How can an antibody grip a small protein whose exposed face sets greasy strand residues beside polar, asparagine-rich loops? Oily side chains need oily partners, while the loops and exposed backbone call for hydrogen bonds, and one interface has to supply both. The target is ThiS from Bacteroidales, a small sulfur-carrier protein of thiamine biosynthesis.

Target ThiS: MKVQVNNKEVEMTPASTLTQLAAQLELPVQGIAIAVNNKMIPRSEWEKFALQENDNLVVIKAACGG

What is the starting binder? It is an antibody Fv, a heavy chain (H:) and a light chain (L:), with residues counted sequentially along each chain.

Starting design, both chains: VH: QVQLQESGPGLVKPSETLSLTCTVSGGSISSGNYIWGWIRQPPGKGLEWIGSIIVGAITSYNPSLKSRVTISVDTSKNQFSLKMNSMTAADTAVYYCARLDLLNDPSNPNRLFLAFAYWGQGTLVTVSS VL: QSALTQPPSVSGAPGQRVAISCTGSSAIVGAGYYMHWYQQLPRTAPKLLIYGNSNRPSGVPDRFSGSQSGTSASLVITGLQPEDEADYFCQSSKLSRINAVFGTGTKVTVL

How are the variants judged? Structures and outcomes alike are computed, not measured: the effect of each substitution is inferred from how favorably a structure prediction model rates the interface. Each variant is compared with the reference, the best design so far, which at first is the starting design.

## H:p.Asn33Trp, in CDR-H1

Is binding to the target enhanced by the H:p.Asn33Trp variant? No, predicted binding is greatly diminished, and the starting design stays the reference. H:Asn33 makes only light contact with target Asn38, Lys39 and Met40. With tryptophan, the model finds no reliable placement for the binder. A likely reason is size: the large aromatic ring may not fit where a small polar side chain sits.

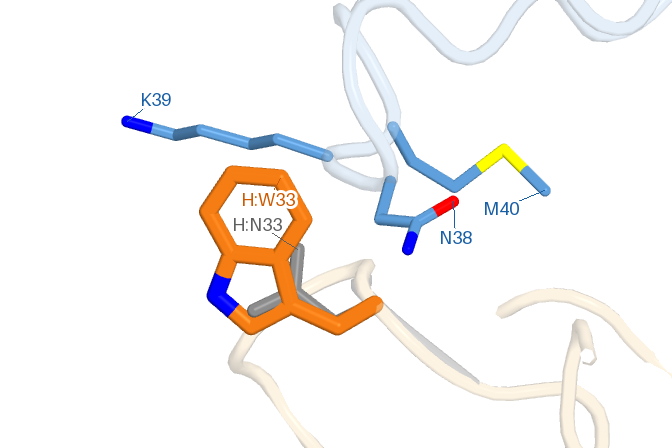
H:p.Asn33Trp laid onto the earlier design's pose, near target Asn38, Lys39 and Met40, with the old side chain gray, the new one orange and the target blue. Dashes in these pictures mark polar contacts in a single prediction; only those that persist from model to model count as bonds in the text.

## H:p.Ser60Asp, in CDR-H2

Any binding penalty from H:p.Ser60Asp? None; it's a predicted bonus, and this variant becomes the reference. H:Ser60 only grazes target Ala63. H:Asp60 sits against Ala62 and Ala63, and its side chain hydrogen-bonds to the backbone of Ala63. That added polar contact probably outweighs the loss of H:Leu102's contact with target Asn38.

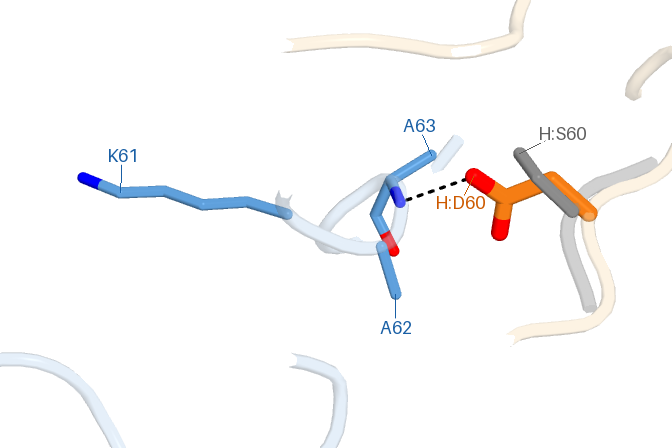
H:p.Ser60Asp beside target Lys61, Ala62 and Ala63.

## L:p.Arg97Ile, in CDR-L3

Does L:p.Arg97Ile render the binder less effective at binding the target? No; it is predicted to be about equally effective, so the reference is unchanged. L:Arg97 has only glancing contacts, spread from target Ile60 to Cys64, and L:Ile97 keeps just those with Ile60 and Lys61. Away from the substitution, H:Lys66 gains a contact with target Gly66. Light contacts like these may simply contribute little, whether the side chain is charged or oily.

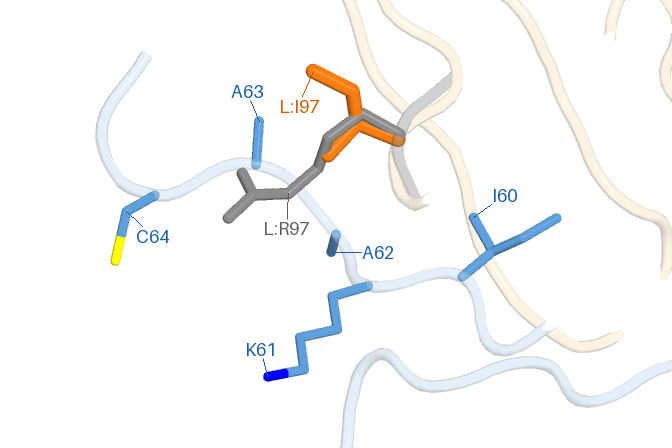
L:p.Arg97Ile beside target Ile60, Lys61, Ala62, Ala63 and Cys64.

## H:p.Ile54Thr, in CDR-H2

Does the H:p.Ile54Thr variant lose affinity for the target? Yes, a large loss of affinity is predicted, and the reference stays. H:Ile54 nestles among target Ala33, Met40 and Ile60, a thoroughly nonpolar group. Once threonine replaces it, the model no longer settles on a dependable pose. Threonine is smaller and more polar, so it presumably fills this oily patch poorly.

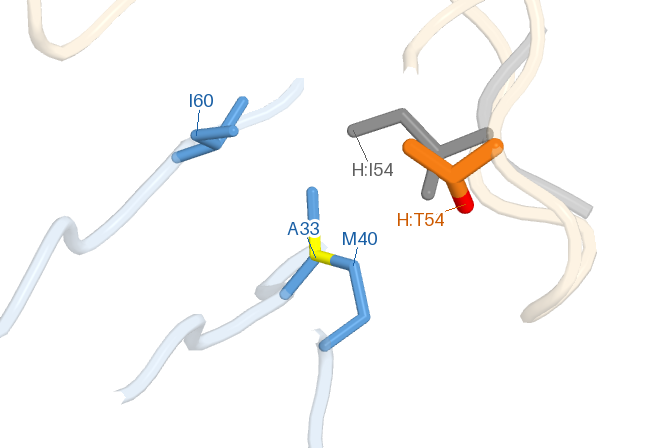
H:p.Ile54Thr beside target Ala33, Met40 and Ile60.

## L:p.Tyr34Ser, in CDR-L1

Does L:p.Tyr34Ser reduce the binder's affinity for the target? No, the prediction leaves it about as is, and the reference is kept. L:Tyr34 hydrogen-bonds to target Asn7; L:Ser34 has no lasting contact with the target. The bond disappears at no visible cost, which suggests that it adds little to the modelled interface.

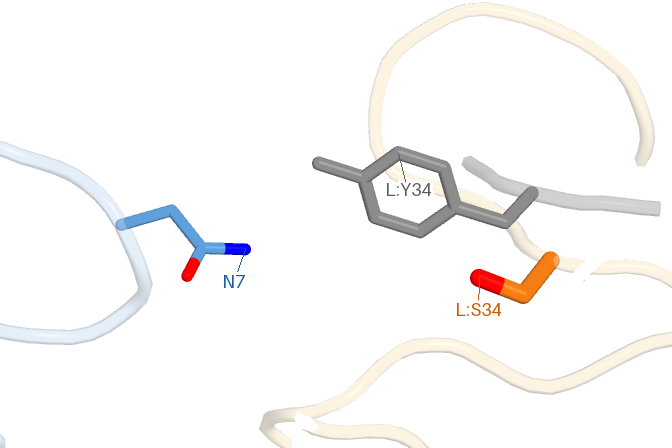
L:p.Tyr34Ser beside target Asn7.

## H:p.Asp60Ile, in CDR-H2

Is binding to the target enhanced by the H:p.Asp60Ile variant? No, predicted binding is diminished, so H:Asp60 remains in the reference. Isoleucine still touches target Ala62 but gives up Ala63, including the hydrogen bond to its backbone, which a hydrocarbon side chain cannot make. Other contacts go too: H:Asn33's hydrogen bond to the backbone of Met40, and H:Ile58's packing against Lys61 and Ala62. H:Leu102 regains Asn38, evidently too little to compensate.

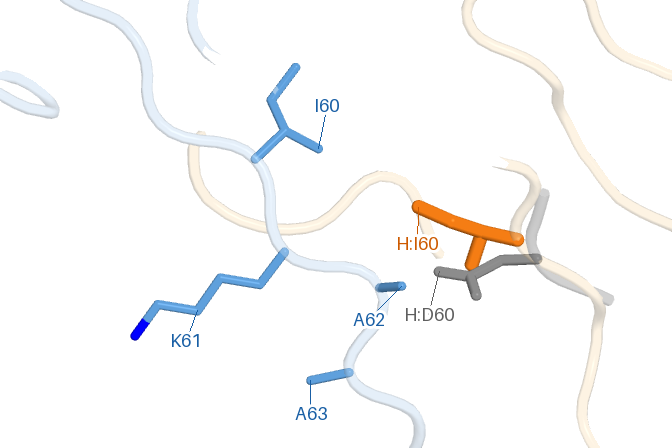
H:p.Asp60Ile beside target Ile60, Lys61, Ala62 and Ala63.

## H:p.Asn33Ser, in CDR-H1

Any binding penalty from H:p.Asn33Ser? None predicted, and no bonus either; the reference keeps asparagine. In this reference, H:Asn33 rests on target Lys39 and its side chain hydrogen-bonds to the backbone of Met40. H:Ser33 turns to Asn38 instead, touching it and hydrogen-bonding to its backbone. Serine is also small and polar, which may be why the exchange comes out even.

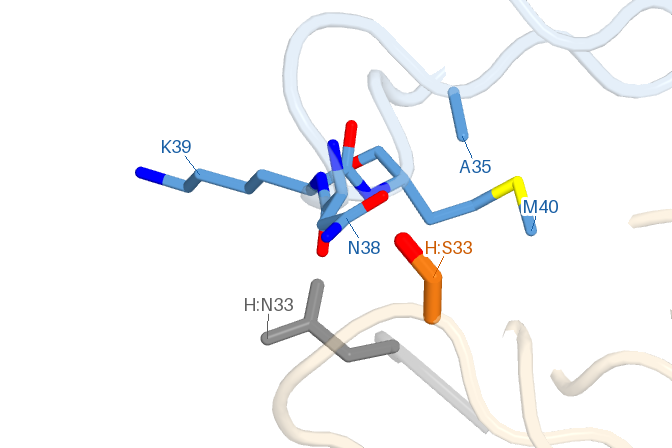
H:p.Asn33Ser beside target Ala35, Asn38, Lys39 and Met40.

## H:p.Asn33Leu, in CDR-H1

Does H:p.Asn33Leu render the binder less effective at binding the target? Yes, far less effective by prediction, and the reference stands. H:Leu33 swaps the contacts with target Lys39 and Met40 for packing on Ala35. The whole pose shifts, and L:Tyr34 loses its hydrogen bond to Asn7. Leucine's side chain cannot hydrogen-bond, a plausible reason that it fails where serine holds level.

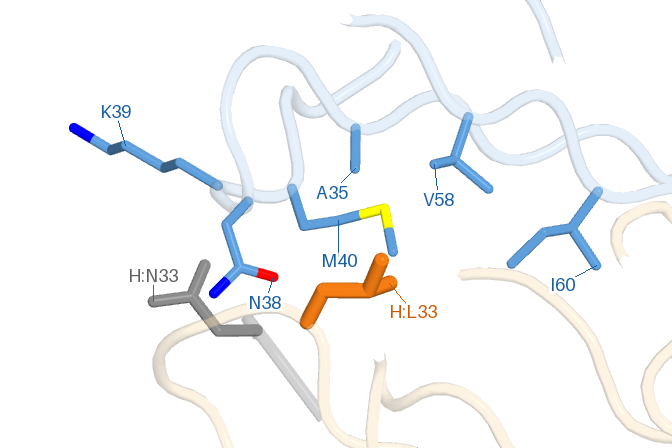
H:p.Asn33Leu beside target Ala35, Asn38, Lys39, Met40, Val58 and Ile60.

## H:p.Leu102Glu/p.Asn110Gly/p.Leu112Lys, in CDR-H3

Does the H:p.Leu102Glu/p.Asn110Gly/p.Leu112Lys variant lose affinity for the target? Yes, a large loss is predicted, and the reference is retained. Before the change, H:Leu102 and H:Leu112 both pack against target Val58, H:Leu112 also bonds through its backbone to Asn7, and H:Asn110 lightly touches Gln4, Asn7 and Asn56. Afterwards no trustworthy pose emerges. Placing two charges where leucines meet a valine is a likely problem, but the three substitutions came together, so the blame cannot be divided.

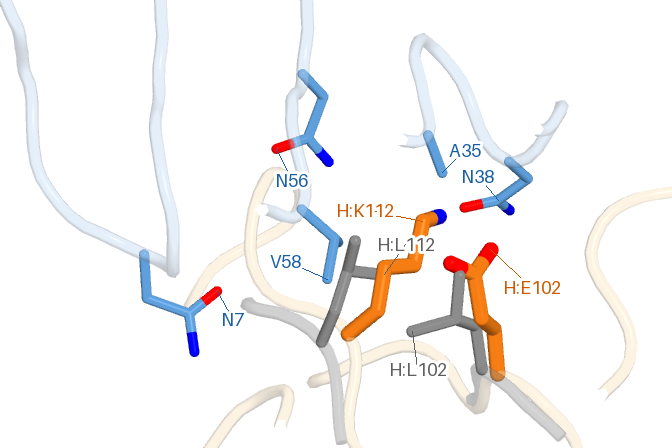
H:p.Leu102Glu and H:p.Leu112Lys laid onto the earlier design's pose, near target Asn7, Ala35, Asn38, Asn56 and Val58.

## H:p.Leu102Ile, in CDR-H3

Does H:p.Leu102Ile reduce the binder's affinity for the target? No, it is predicted to raise it, and the variant becomes the reference. H:Leu102 packs on target Val58; H:Ile102 keeps that contact and adds Asn38. The two side chains are equally oily and similar in size, so a difference in shape may matter here, though one extra contact explains the gain only in part.

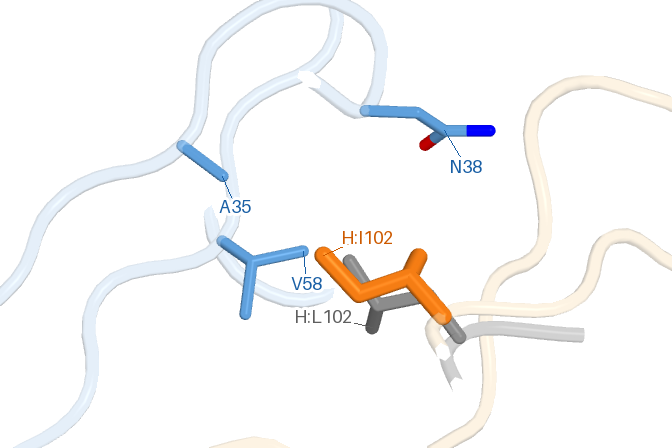
H:p.Leu102Ile beside target Ala35, Asn38 and Val58.

## H:p.Ile58Glu, in CDR-H2

Is binding to the target enhanced by the H:p.Ile58Glu variant? No, predicted binding is greatly diminished, and the reference is unchanged. H:Ile58 lies along a broad stretch of the target: Gly31, Ile32, Ile60, Lys61 and Ala62. With glutamate the model offers no convincing pose. Even with Lys61 close by, a negative charge is probably a poor substitute for an oily side chain in such mostly nonpolar surroundings.

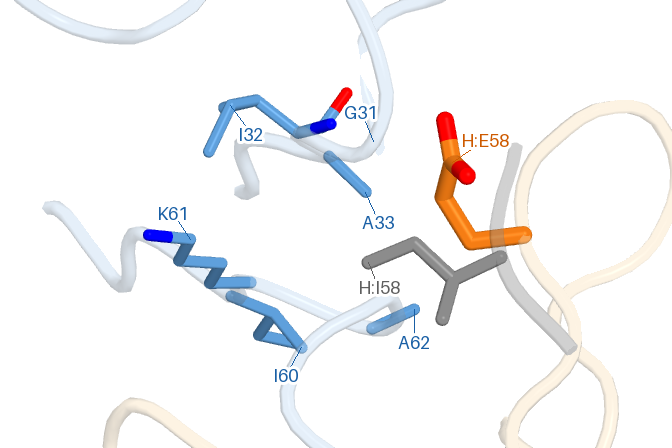
H:p.Ile58Glu beside target Gly31, Ile32, Ala33, Ile60, Lys61 and Ala62.

## H:p.Thr59Asn/p.Asn110Arg/p.Arg111Lys, in CDR-H2 and CDR-H3

Any binding penalty from H:p.Thr59Asn/p.Asn110Arg/p.Arg111Lys? None; it's a predicted bonus, and all three substitutions enter the reference. Position 59 has no lasting target contact before or after, and position 111 only a slight one. H:Asn110 bonds through its backbone to target Asn56. H:Arg110 keeps that bond, adds another from its backbone to Gln4, and its side chain hydrogen-bonds to Gln4 and to the backbone of Asn54. H:Ala57 also gains Ala33, while L:Tyr34 loses Asn7. The long, polar arginine seems the likeliest contributor, but no variant isolates it.

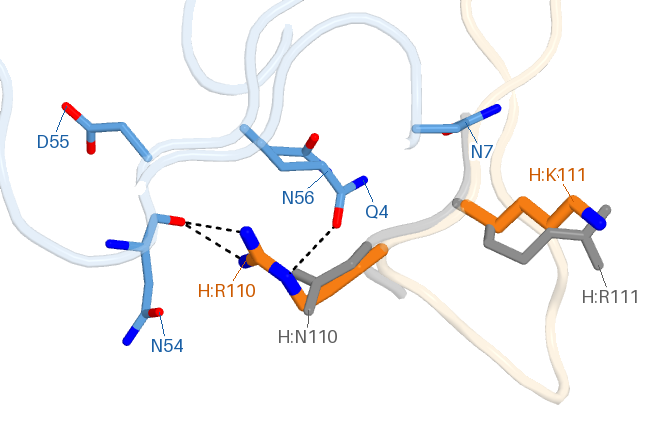
H:p.Asn110Arg and H:p.Arg111Lys beside target Gln4, Asn7, Asn54, Asp55 and Asn56.

## H:p.Ile58Trp, in CDR-H2

Does H:p.Ile58Trp render the binder less effective at binding the target? Yes, far less effective by prediction, and isoleucine stays in the reference. H:Trp58 retains every target contact of H:Ile58 and adds Ala33. Yet H:Ala57 loses Ala33, and H:Asp60 loses its packing on Ala62. The bulkier ring may crowd out its neighbors, although these modest losses do not fully account for so large a drop.

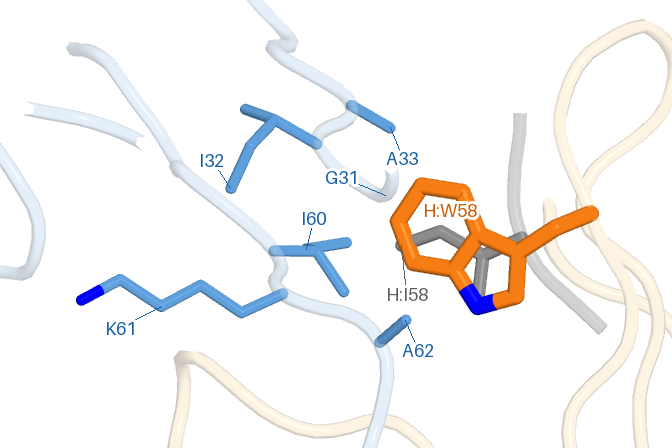
H:p.Ile58Trp beside target Gly31, Ile32, Ala33, Ile60, Lys61 and Ala62.

## H:p.Leu112Trp, in CDR-H3

Does the H:p.Leu112Trp variant lose affinity for the target? Yes, a large loss is predicted, and the reference keeps leucine. H:Leu112 packs on target Asn56 and bonds through its backbone to Asn7. H:Trp112 gives up both for Asn6 and Val58. Elsewhere, H:Asn33 loses its bond to the Met40 backbone, H:Ile35 loses Met40, and H:Arg110 loses its backbone bond to Gln4. New contacts with Asn38 and Gln4 do not make up for this; tryptophan's bulk is a plausible cause.

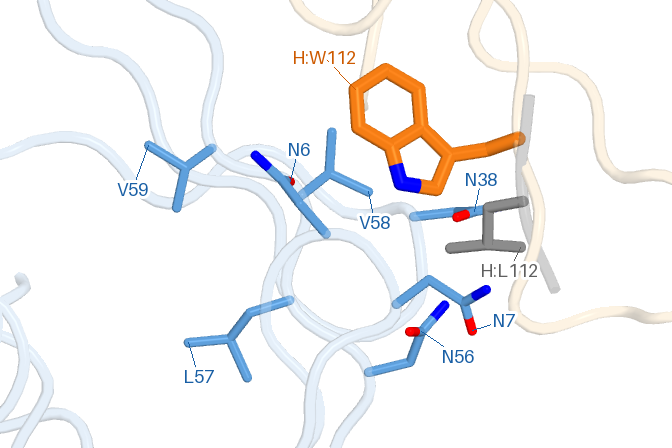
H:p.Leu112Trp beside target Asn6, Asn7, Asn38, Asn56, Leu57, Val58 and Val59.

## H:p.Ile35Tyr, in CDR-H1

Does H:p.Ile35Tyr reduce the binder's affinity for the target? Yes, it is predicted to reduce it, and the reference stands. H:Ile35 packs on target Met40; H:Tyr35 does too, and reaches Ile60. In exchange, H:Asn33 loses its hydrogen bonds to the backbones of Asn38 and Met40, and H:Ala57 loses Ala33. The larger ring probably disturbs neighbors that matter more than the contact it gains.

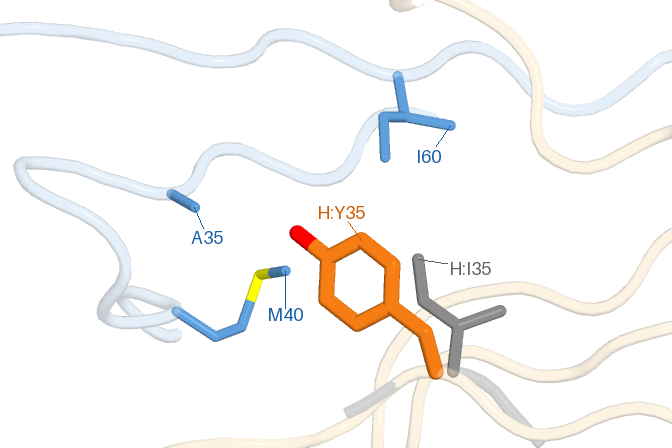
H:p.Ile35Tyr beside target Ala35, Met40 and Ile60.

## The design that remains

Which design is the overall best? It is the reference carrying H:p.Thr59Asn/p.Ser60Asp/p.Leu102Ile/p.Asn110Arg/p.Arg111Lys, predicted to bind far better than the start.

Final design, both chains: VH: QVQLQESGPGLVKPSETLSLTCTVSGGSISSGNYIWGWIRQPPGKGLEWIGSIIVGAINDYNPSLKSRVTISVDTSKNQFSLKMNSMTAADTAVYYCARLDILNDPSNPRKLFLAFAYWGQGTLVTVSS VL: QSALTQPPSVSGAPGQRVAISCTGSSAIVGAGYYMHWYQQLPRTAPKLLIYGNSNRPSGVPDRFSGSQSGTSASLVITGLQPEDEADYFCQSSKLSRINAVFGTGTKVTVL

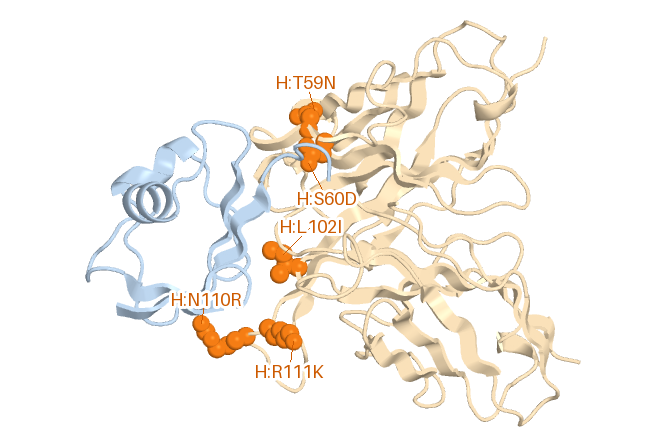
The whole final complex, with the target pale blue, the binder pale orange and the side chains that differ from the start as orange spheres.

## What this target wants

What do the predictions favor in a binder for this site? An oily core with polar contacts around it. Isoleucine is favored at H:35, H:54 and H:58, against Met40, Ala33, Ile60 and the neighboring strand residues. Tyrosine at H:35, threonine at H:54, and glutamate or tryptophan at H:58 all fare worse. At H:102, isoleucine is preferred to leucine, and at H:112 leucine to tryptophan; charges at these two positions appear only in a combined failure, so they are suspect rather than individually condemned.

Where does polarity help? At H:33, small polar side chains suit the backbone around Asn38 and Met40: asparagine and serine come out level, while leucine and tryptophan do badly. At H:60, aspartate surpasses both serine and isoleucine by reaching the backbone of Ala63. Arginine at H:110 looks promising beside Gln4 and Asn54, with its share of the gain unproven. L:34 and L:97 tolerated the single changes tried, though in earlier references than the final one.

What should be avoided? Above all, extra bulk or misplaced polarity in the packed core: a substitution can gain contacts of its own and still be predicted to weaken the whole.